# Editing a minibinder against a Variovorax pilus chaperone

The target is a pili assembly chaperone N-terminal domain-containing protein from Variovorax.

Target sequence: MRRTFLLGSALWAGLLLAPLPAAATSLSVAPLRIVLTPQRPVASLTMGNAEDTEVAVQAEVVAWSQQDGRDAYEPTRDVLVNPAIFRLPPGGRQIVRLGLRVPADATERSYRVFLRQLPRDQALPADGAEGAKVQTLLRIGVPVFVPPLQPRRALQWSLQADRGGRYKLVFDNQGSEHIQVTQLVVRREDGTELLRKSLSQYALAGQSAAIDIELPALPPDTRLQIEAATDAPEASSSATVRVPRAPATPR

Starting binder sequence: MALIRFEEEVLSETDDEITLRFRFFRGDSDKPFGEEELKFKNAEDLAEGLKSIVEKLASHGFDVELRVIIIFPNGKKIRIKASVDNVYIKLE

In silico complex, binder last:
Amino acid sequence: MRRTFLLGSALWAGLLLAPLPAAATSLSVAPLRIVLTPQRPVASLTMGNAEDTEVAVQAEVVAWSQQDGRDAYEPTRDVLVNPAIFRLPPGGRQIVRLGLRVPADATERSYRVFLRQLPRDQALPADGAEGAKVQTLLRIGVPVFVPPLQPRRALQWSLQADRGGRYKLVFDNQGSEHIQVTQLVVRREDGTELLRKSLSQYALAGQSAAIDIELPALPPDTRLQIEAATDAPEASSSATVRVPRAPATPR
Amino acid sequence: MALIRFEEEVLSETDDEITLRFRFFRGDSDKPFGEEELKFKNAEDLAEGLKSIVEKLASHGFDVELRVIIIFPNGKKIRIKASVDNVYIKLE
Repeated sequence: MRRTFLLGSALWAGLLLAPLPAAATSLSVAPLRIVLTPQRPVASLTMGNAEDTEVAVQAEVVAWSQQDGRDAYEPTRDVLVNPAIFRLPPGGRQIVRLGLRVPADATERSYRVFLRQLPRDQALPADGAEGAKVQTLLRIGVPVFVPPLQPRRALQWSLQADRGGRYKLVFDNQGSEHIQVTQLVVRREDGTELLRKSLSQYALAGQSAAIDIELPALPPDTRLQIEAATDAPEASSSATVRVPRAPATPR
Repeated sequence: MALIRFEEEVLSETDDEITLRFRFFRGDSDKPFGEEELKFKNAEDLAEGLKSIVEKLASHGFDVELRVIIIFPNGKKIRIKASVDNVYIKLE
């Protein structure tokens, strides 16, 4: 059986794929958490540049608070940062120093140092250049804590219904230190795992925070076991909570 | 003392779609602990993708805000800022 090929005049032009220009951002920061005390009021972090171009960085410390589970930042002079602006040559590193200027308080003081990559001078794409020029800039936040004079831990868990199998798992931090939840496990009383979630949710001293979770539909008053890993070296937190009655739909 | 390193790379660019790749490294490892590709055709797609990335980083304990600036051959700019709490788009 003869295969008849239609002689097409279609020119197959080889696909010429030029390498795309690499637009890379490669920055490193260590450590990712700082503690300052009146006895140890100075700390440092190191920022590194693994890009093949110079990077300019602005460092700023802000006071960190929460309202209704949302982070808020305000200017502060409580913690100094030096240098506040610097350049990182390719492969370069910069030590950034922090200095505490205020005494410890009854509750933990919370701050962040923001390390903000500044825009590079980028020329417009030349004639004949393909496509847009993309620049990605990072701002890295590093928490800075000043421990309280009187450490106290007090944490309460509760579950609030939202809508349709959606819940808010509320943790109310009545203590004097922050709590960061890093893993959450929710189980039925019989040990059945309903949810396992890796996350980062802070509740600063005296604040409440909520974690949005989805669970199978459960009867009201069902008892659930909460197991939370936190950034405290000695503790996960565990509690029993009850599924609330769903709010009535207004009519 | 945790160390984090971020890498971003333009993988492809066509007339109507750009693909970015983000990789995240811990310590001296050359193996990323996370990798995300964003394909986008407009500022809104990019903003949604950036928010997803910063939320993923936050779930690993990293507070990051991403700002992406796109400069087109005609000199127009798109600026997008994304953090876990907020997304902001500015067209110039």

All structures and binding effects described here are computed, not measured.

## The binder's fourth strand and helix

Q: What happens when the binder takes Ala58 to Gly, Ser59 to Leu and Ile69 to Val?

A: The mutant is predicted to destabilize the complex, so the starting design remains the current lead. Leu59 rests against target Leu199 as serine did, and Val69 keeps the backbone hydrogen bond to target Gln135. The binder shifts, however, and its Ile4 trades target Leu32 for Ile140. Glycine may loosen the helix, but no edit is tested alone.

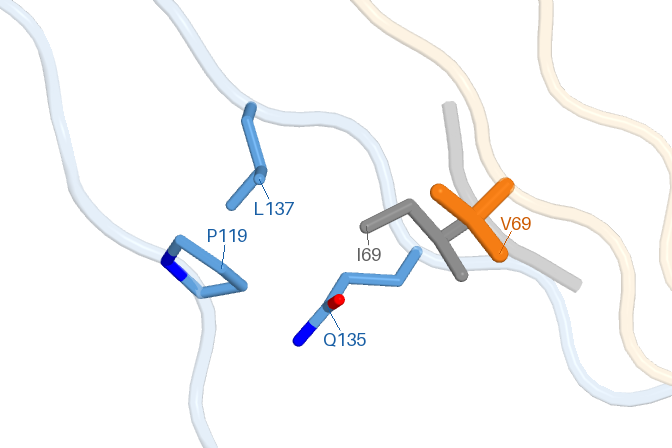
Ile69 to Val near target Pro119, Gln135 and Leu137, with the old side chain gray, the new one orange and target residues blue. Here and below, any dashes link polar atoms that lie close in one sampled model; the text follows the consensus of the predictions, so the two can differ.

Q: What about Arg67 to Leu with Ile70 to Leu, both in the fourth strand?

A: This pair is expected to help and becomes the current lead. Arg67 sat close to target Arg116, positive against positive. Leucine removes that pairing and packs against target Leu137, keeping the backbone hydrogen bond there. Position 70 touches target Val134 either way. Relief of repulsion is a plausible cause, though either edit could contribute.

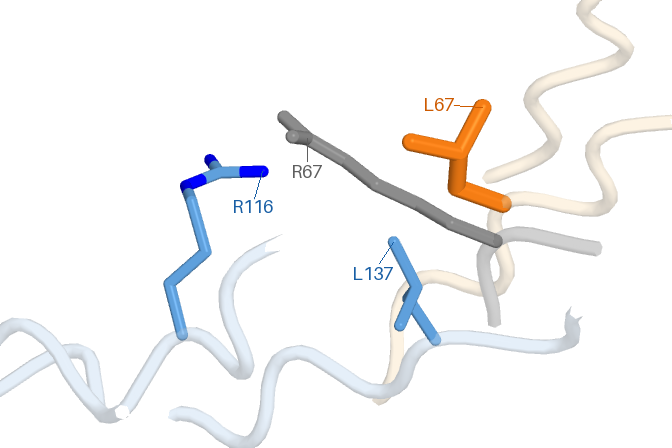
Arg67 to Leu beside target Arg116 and Leu137.

## Both ends of the paired strands

Q: How does the binder respond to Leu3 to Met, Ile18 to Val and Ser59 to Glu?

A: Predicted stability is about the same, and the edits are left behind. Met3, in the opening loop, adds target Ser28 to its contact with Ala30. Binder positions 18 and 59 only graze the target before and after, which may explain the indifference.

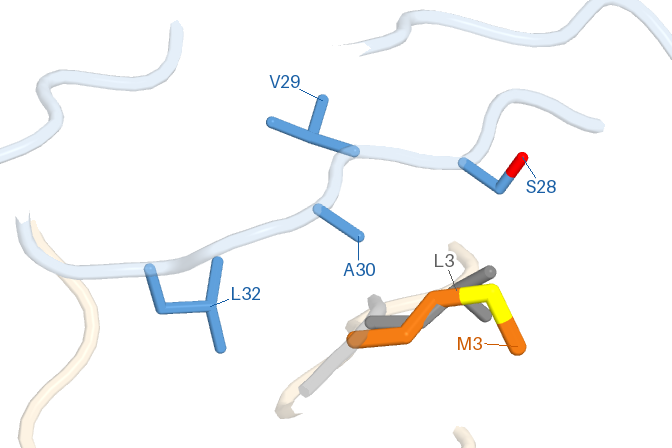
Leu3 to Met near target Ser28, Val29, Ala30 and Leu32.

Q: And Ile4 to Leu, Glu9 to Asp and Phe72 to Tyr?

A: Together they are predicted to stabilize the complex, and all are carried forward. Leu4, in the first strand, keeps the backbone bond to target Val29 and now spans target Leu32 and Ile140, perhaps filling that hydrophobic patch better. Asp9 just brushes target Ala24, while Tyr72 lies on target Ala132 as phenylalanine did. The credit cannot be divided.

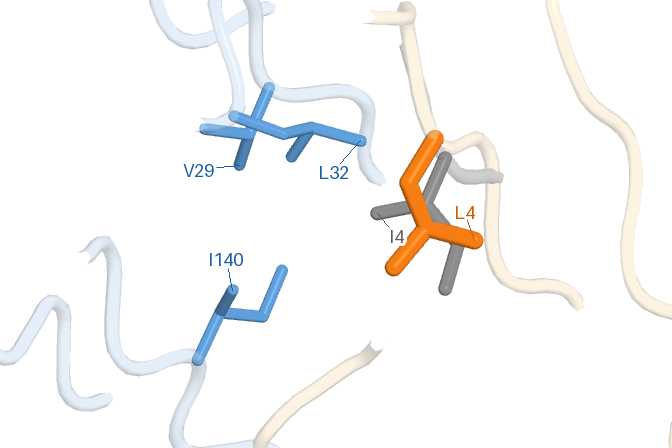
Ile4 to Leu among target Val29, Leu32 and Ile140.

Q: What follows from Ala2 to Val, Val64 to Tyr and Ile71 to Glu?

A: This mutant is expected to hurt badly and is dropped. Val2 settles against target Leu32, and Tyr64 reaches target Ile140 as well as Leu138. But Glu71 gives up isoleucine's packing on target Gln122, and binder Glu8 loses its hydrogen bond to target Thr136. Crowding at 64 or a charge at 71 could be responsible.

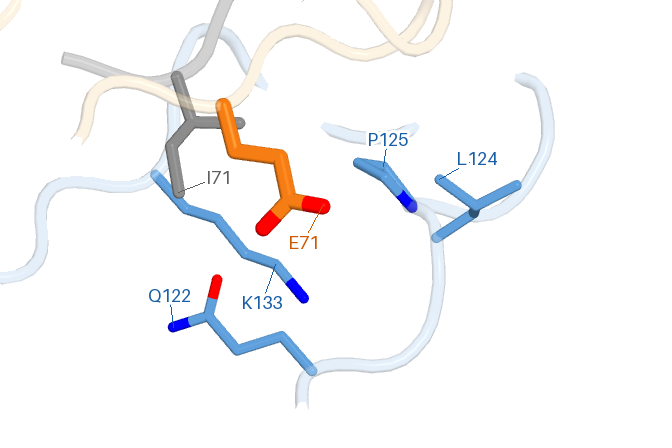
Ile71 to Glu near target Gln122, Leu124, Pro125 and Lys133.

## Around the target's Glu130 loop

Q: What does Tyr72 to Pro do on its own?

A: It is predicted to destabilize the complex severely, so tyrosine stays. The ring lay against target Ala132, which proline scarcely reaches, and binder Glu8 again loses its hydrogen bond to target Thr136. Proline also lacks an amide hydrogen and restricts the backbone, so it probably distorts the end of the fourth strand.

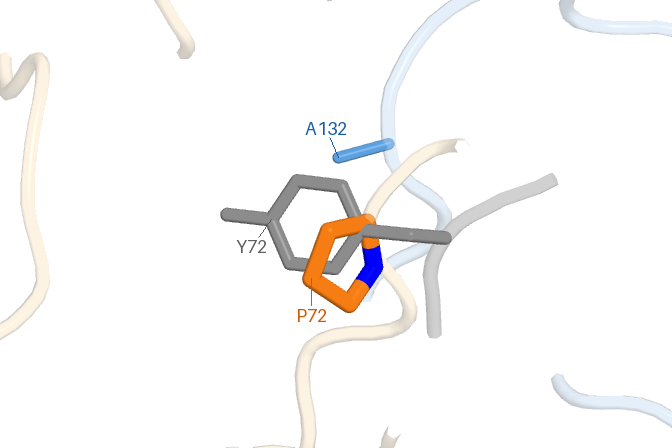
Tyr72 to Pro beside target Ala132.

Q: How does a charge reversal in the first strand, Glu13 to Arg, fare?

A: The edit is expected to help, and this mutant becomes the current lead. Glutamate hydrogen-bonded to the backbone of target Val134. Arginine instead bonds to the backbone of target Glu130 and lies along Gly131, Ala132 and Lys133. Its length and hydrogen-bond donors seem to suit this loop, and no salt bridge appears.

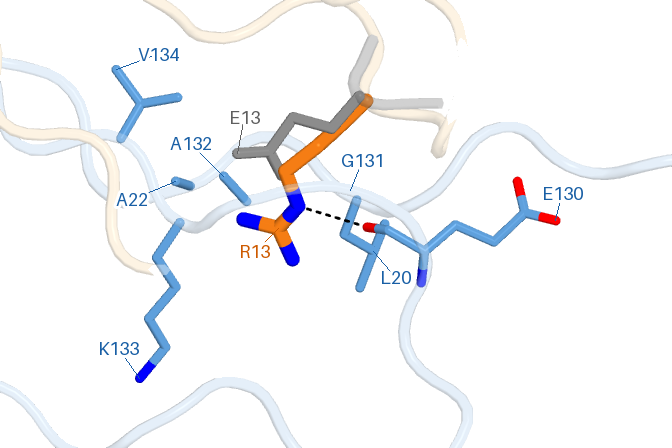
Glu13 to Arg with target Leu20, Ala22 and the stretch from Glu130 to Val134.

## Along the binder's first strand

Q: What comes of Glu8 to Ala with Ile69 to Thr?

A: Predicted to destabilize the complex, the pair is set aside. Both positions keep their backbone bonds, but Ala8 cannot make the side-chain hydrogen bond to target Thr136, and the smaller Thr69 no longer packs on target Pro119. Binder Arg13 also exchanges its hold on target Glu130 through Ala132 for a salt bridge with target Asp127. Any of these changes could matter.

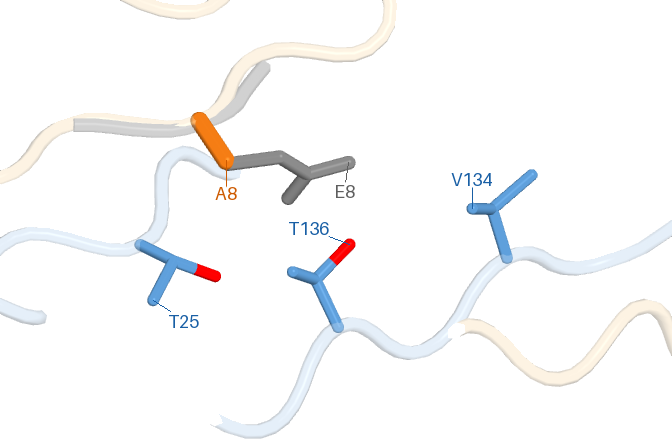
Glu8 to Ala near target Thr25, Val134 and Thr136.

Q: Where do Ala2 to Gly and Glu7 to Trp take the design?

A: They are expected to hurt greatly, and neither is kept. Without a methyl group, Gly2 only skims target Leu32, while Trp7 touches target Ser26 as glutamate did. The binder moves, and its Glu8 loses the hydrogen bond to target Thr136. A floppier terminus or the bulky indole may upset the strand pairing.

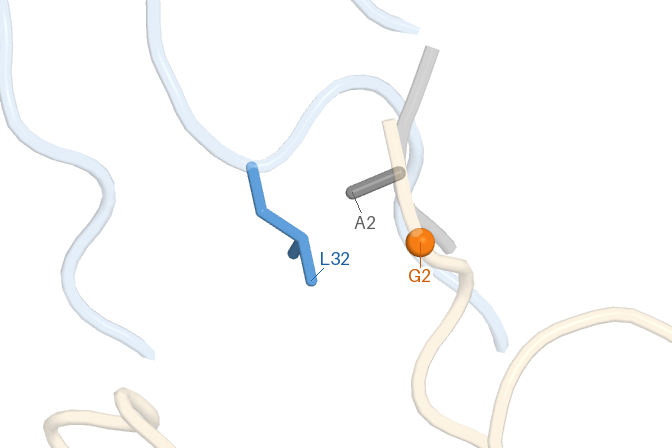
Ala2 to Gly beside target Leu32.

Q: Suppose the aromatic ring changes places, with Leu4 to Tyr and Phe6 to Val?

A: The swap is predicted to destabilize the complex, so the current lead stands. Tyr4 keeps leucine's partners, while Val6 retains target Leu138 but loses Thr25. Nearby, binder Ala2 and Val64 come off target Leu32 and Leu138, respectively. This hydrophobic surface may be sensitive to where the bulk sits.

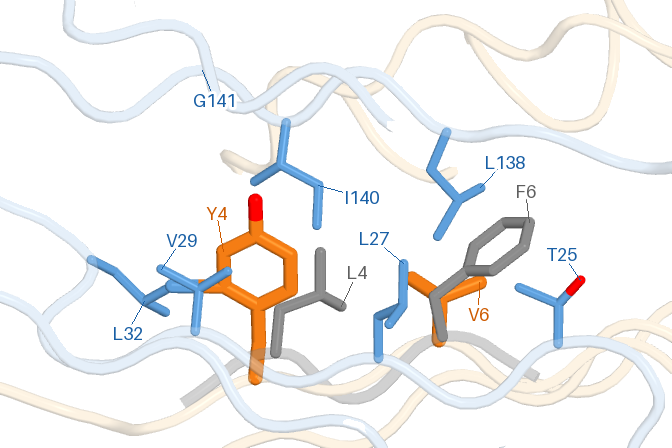
Leu4 to Tyr and Phe6 to Val against target Thr25, Leu27, Val29, Leu32, Leu138, Ile140 and Gly141.

Q: What is the effect of Leu11 to Val?

A: It is expected to make little difference and is not adopted. Neither side chain has a lasting contact with the target, although neighboring binder Val10 gains one with target Val134.

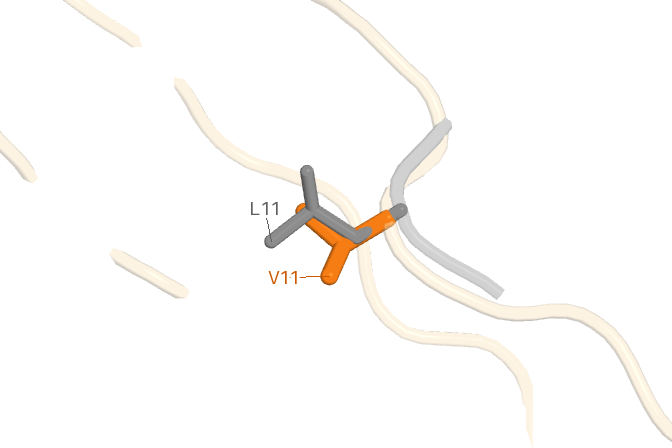
Leu11 to Val, with no target residue near enough to be drawn.

## The fourth strand and its neighbors

Q: What do Glu7 to Ser, Phe62 to Ile and Tyr72 to Phe do together?

A: They are expected to hurt and go no further. Ser7 and Phe72 keep their respective contacts with target Ser26 and Ala132. In the loop before the fourth strand, Phe62 covered target Leu32, whereas isoleucine only brushes target Ile140. That lost cover is a likely cause, though the missing tyrosine hydroxyl or shorter side chain at 7 could contribute.

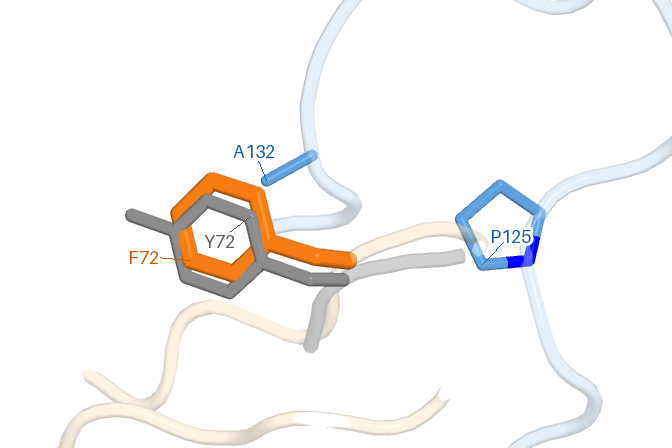
Tyr72 to Phe near target Pro125 and Ala132.

Q: How about Leu67 to Met with Ile71 to Leu?

A: The complex is predicted to be about as stable as before, so the current lead is unchanged. Met67 preserves the packing on target Leu137, and Leu71 adds target Leu124 and Pro125 to Gln122. Both sites seem to accept a similar hydrophobic residue, but the extra contacts bring no evident gain.

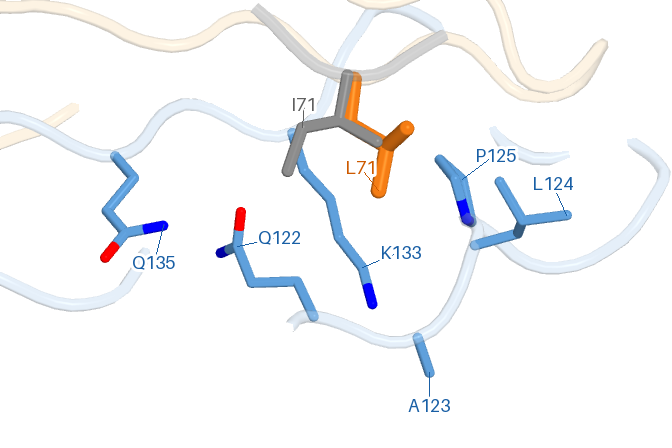
Ile71 to Leu with target Gln122, Ala123, Leu124, Pro125, Lys133 and Gln135.

Q: What results from Arg5 to Asn, Phe22 to Lys and Leu67 to Gly?

A: A large destabilization is predicted, and the mutant is discarded. Gly67 keeps the backbone bond to target Leu137 but has no side chain to pack there. Asn5 touches target Thr25 where arginine touched Ser28. Position 22 hardly meets the target either way, but lysine in this second-strand site may disturb the binder's own core.

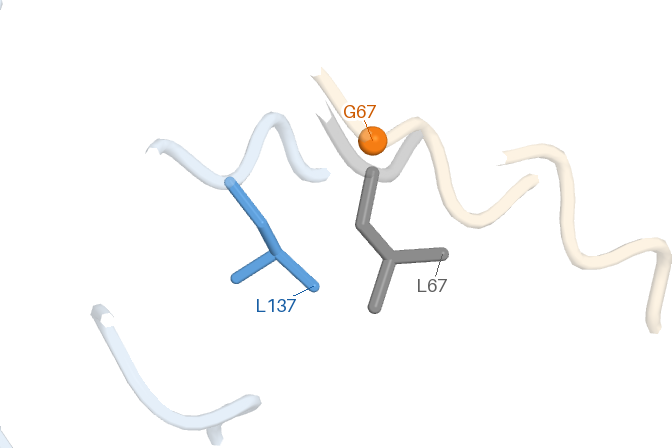
Leu67 to Gly beside target Leu137.

Q: What if Asp63 to Leu removes a charge from the fourth strand?

A: It is expected neither to help nor to hurt appreciably, and aspartate stays. The salt bridge with target Arg112 disappears, but leucine packs against Arg112 and Phe114 and keeps the backbone bond to target Gly141. The new packing may offset the lost charge pairing.

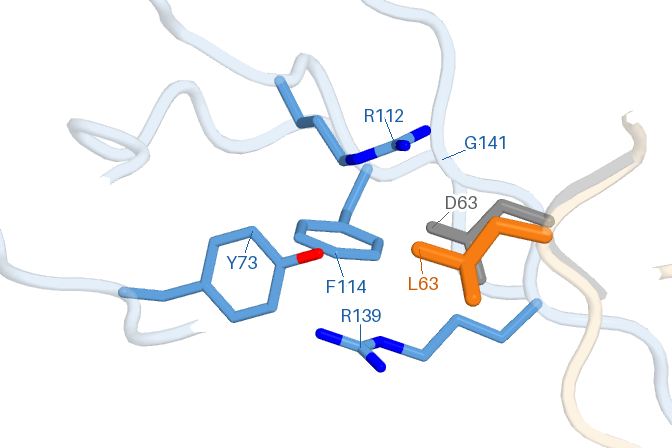
Asp63 to Leu among target Tyr73, Arg112, Phe114, Arg139 and Gly141.

## The whole interface

The best design overall is the Glu13 to Arg mutant, which also carries Ile4 to Leu, Glu9 to Asp, Arg67 to Leu, Ile70 to Leu and Phe72 to Tyr. It is predicted to form a far more stable complex than the start, with a confidently modelled interface.

Final binder sequence: MALLRFEEDVLSRTDDEITLRFRFFRGDSDKPFGEEELKFKNAEDLAEGLKSIVEKLASHGFDVELLVILIYPNGKKIRIKASVDNVYIKLE

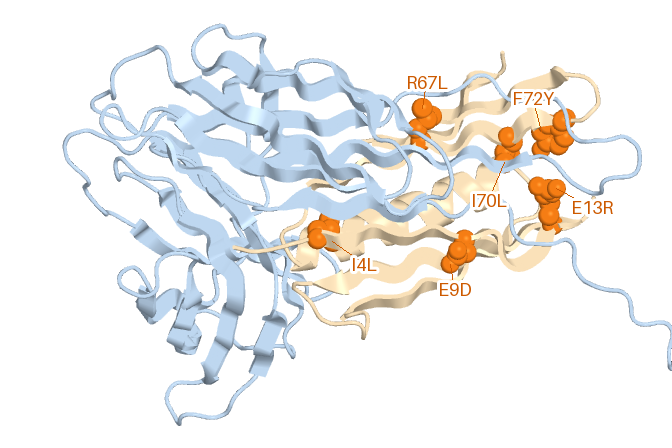
The final complex, with the target pale blue, the binder pale orange and side chains that differ from the start as orange spheres.

The predictions favor a binder that pairs backbones with two target strands: its first strand along target Thr25 to Val29, and its fourth along target Lys133 to Gly141. They favor hydrophobic cover for target Leu32, Leu138 and Ile140, supplied by binder Ala2, Leu4, Phe6, Phe62 and Val64. Along the fourth strand, they prefer leucine or methionine at 67, isoleucine at 69, leucine or isoleucine at 71 and an aromatic ring at 72.

Among polar residues, the favored design has Arg13 along the target's Glu130 loop, Glu8 bonded to target Thr136, and Glu65 paired with target Arg116 and Arg139. Binder position 63 accepts aspartate or leucine.

The predictions argue most clearly against proline at binder position 72. Less certainly, since those edits came in groups, they disfavor glycine at 2 or 67, a charge at 67 or 71, and smaller side chains at 6, 8, 62 or 69.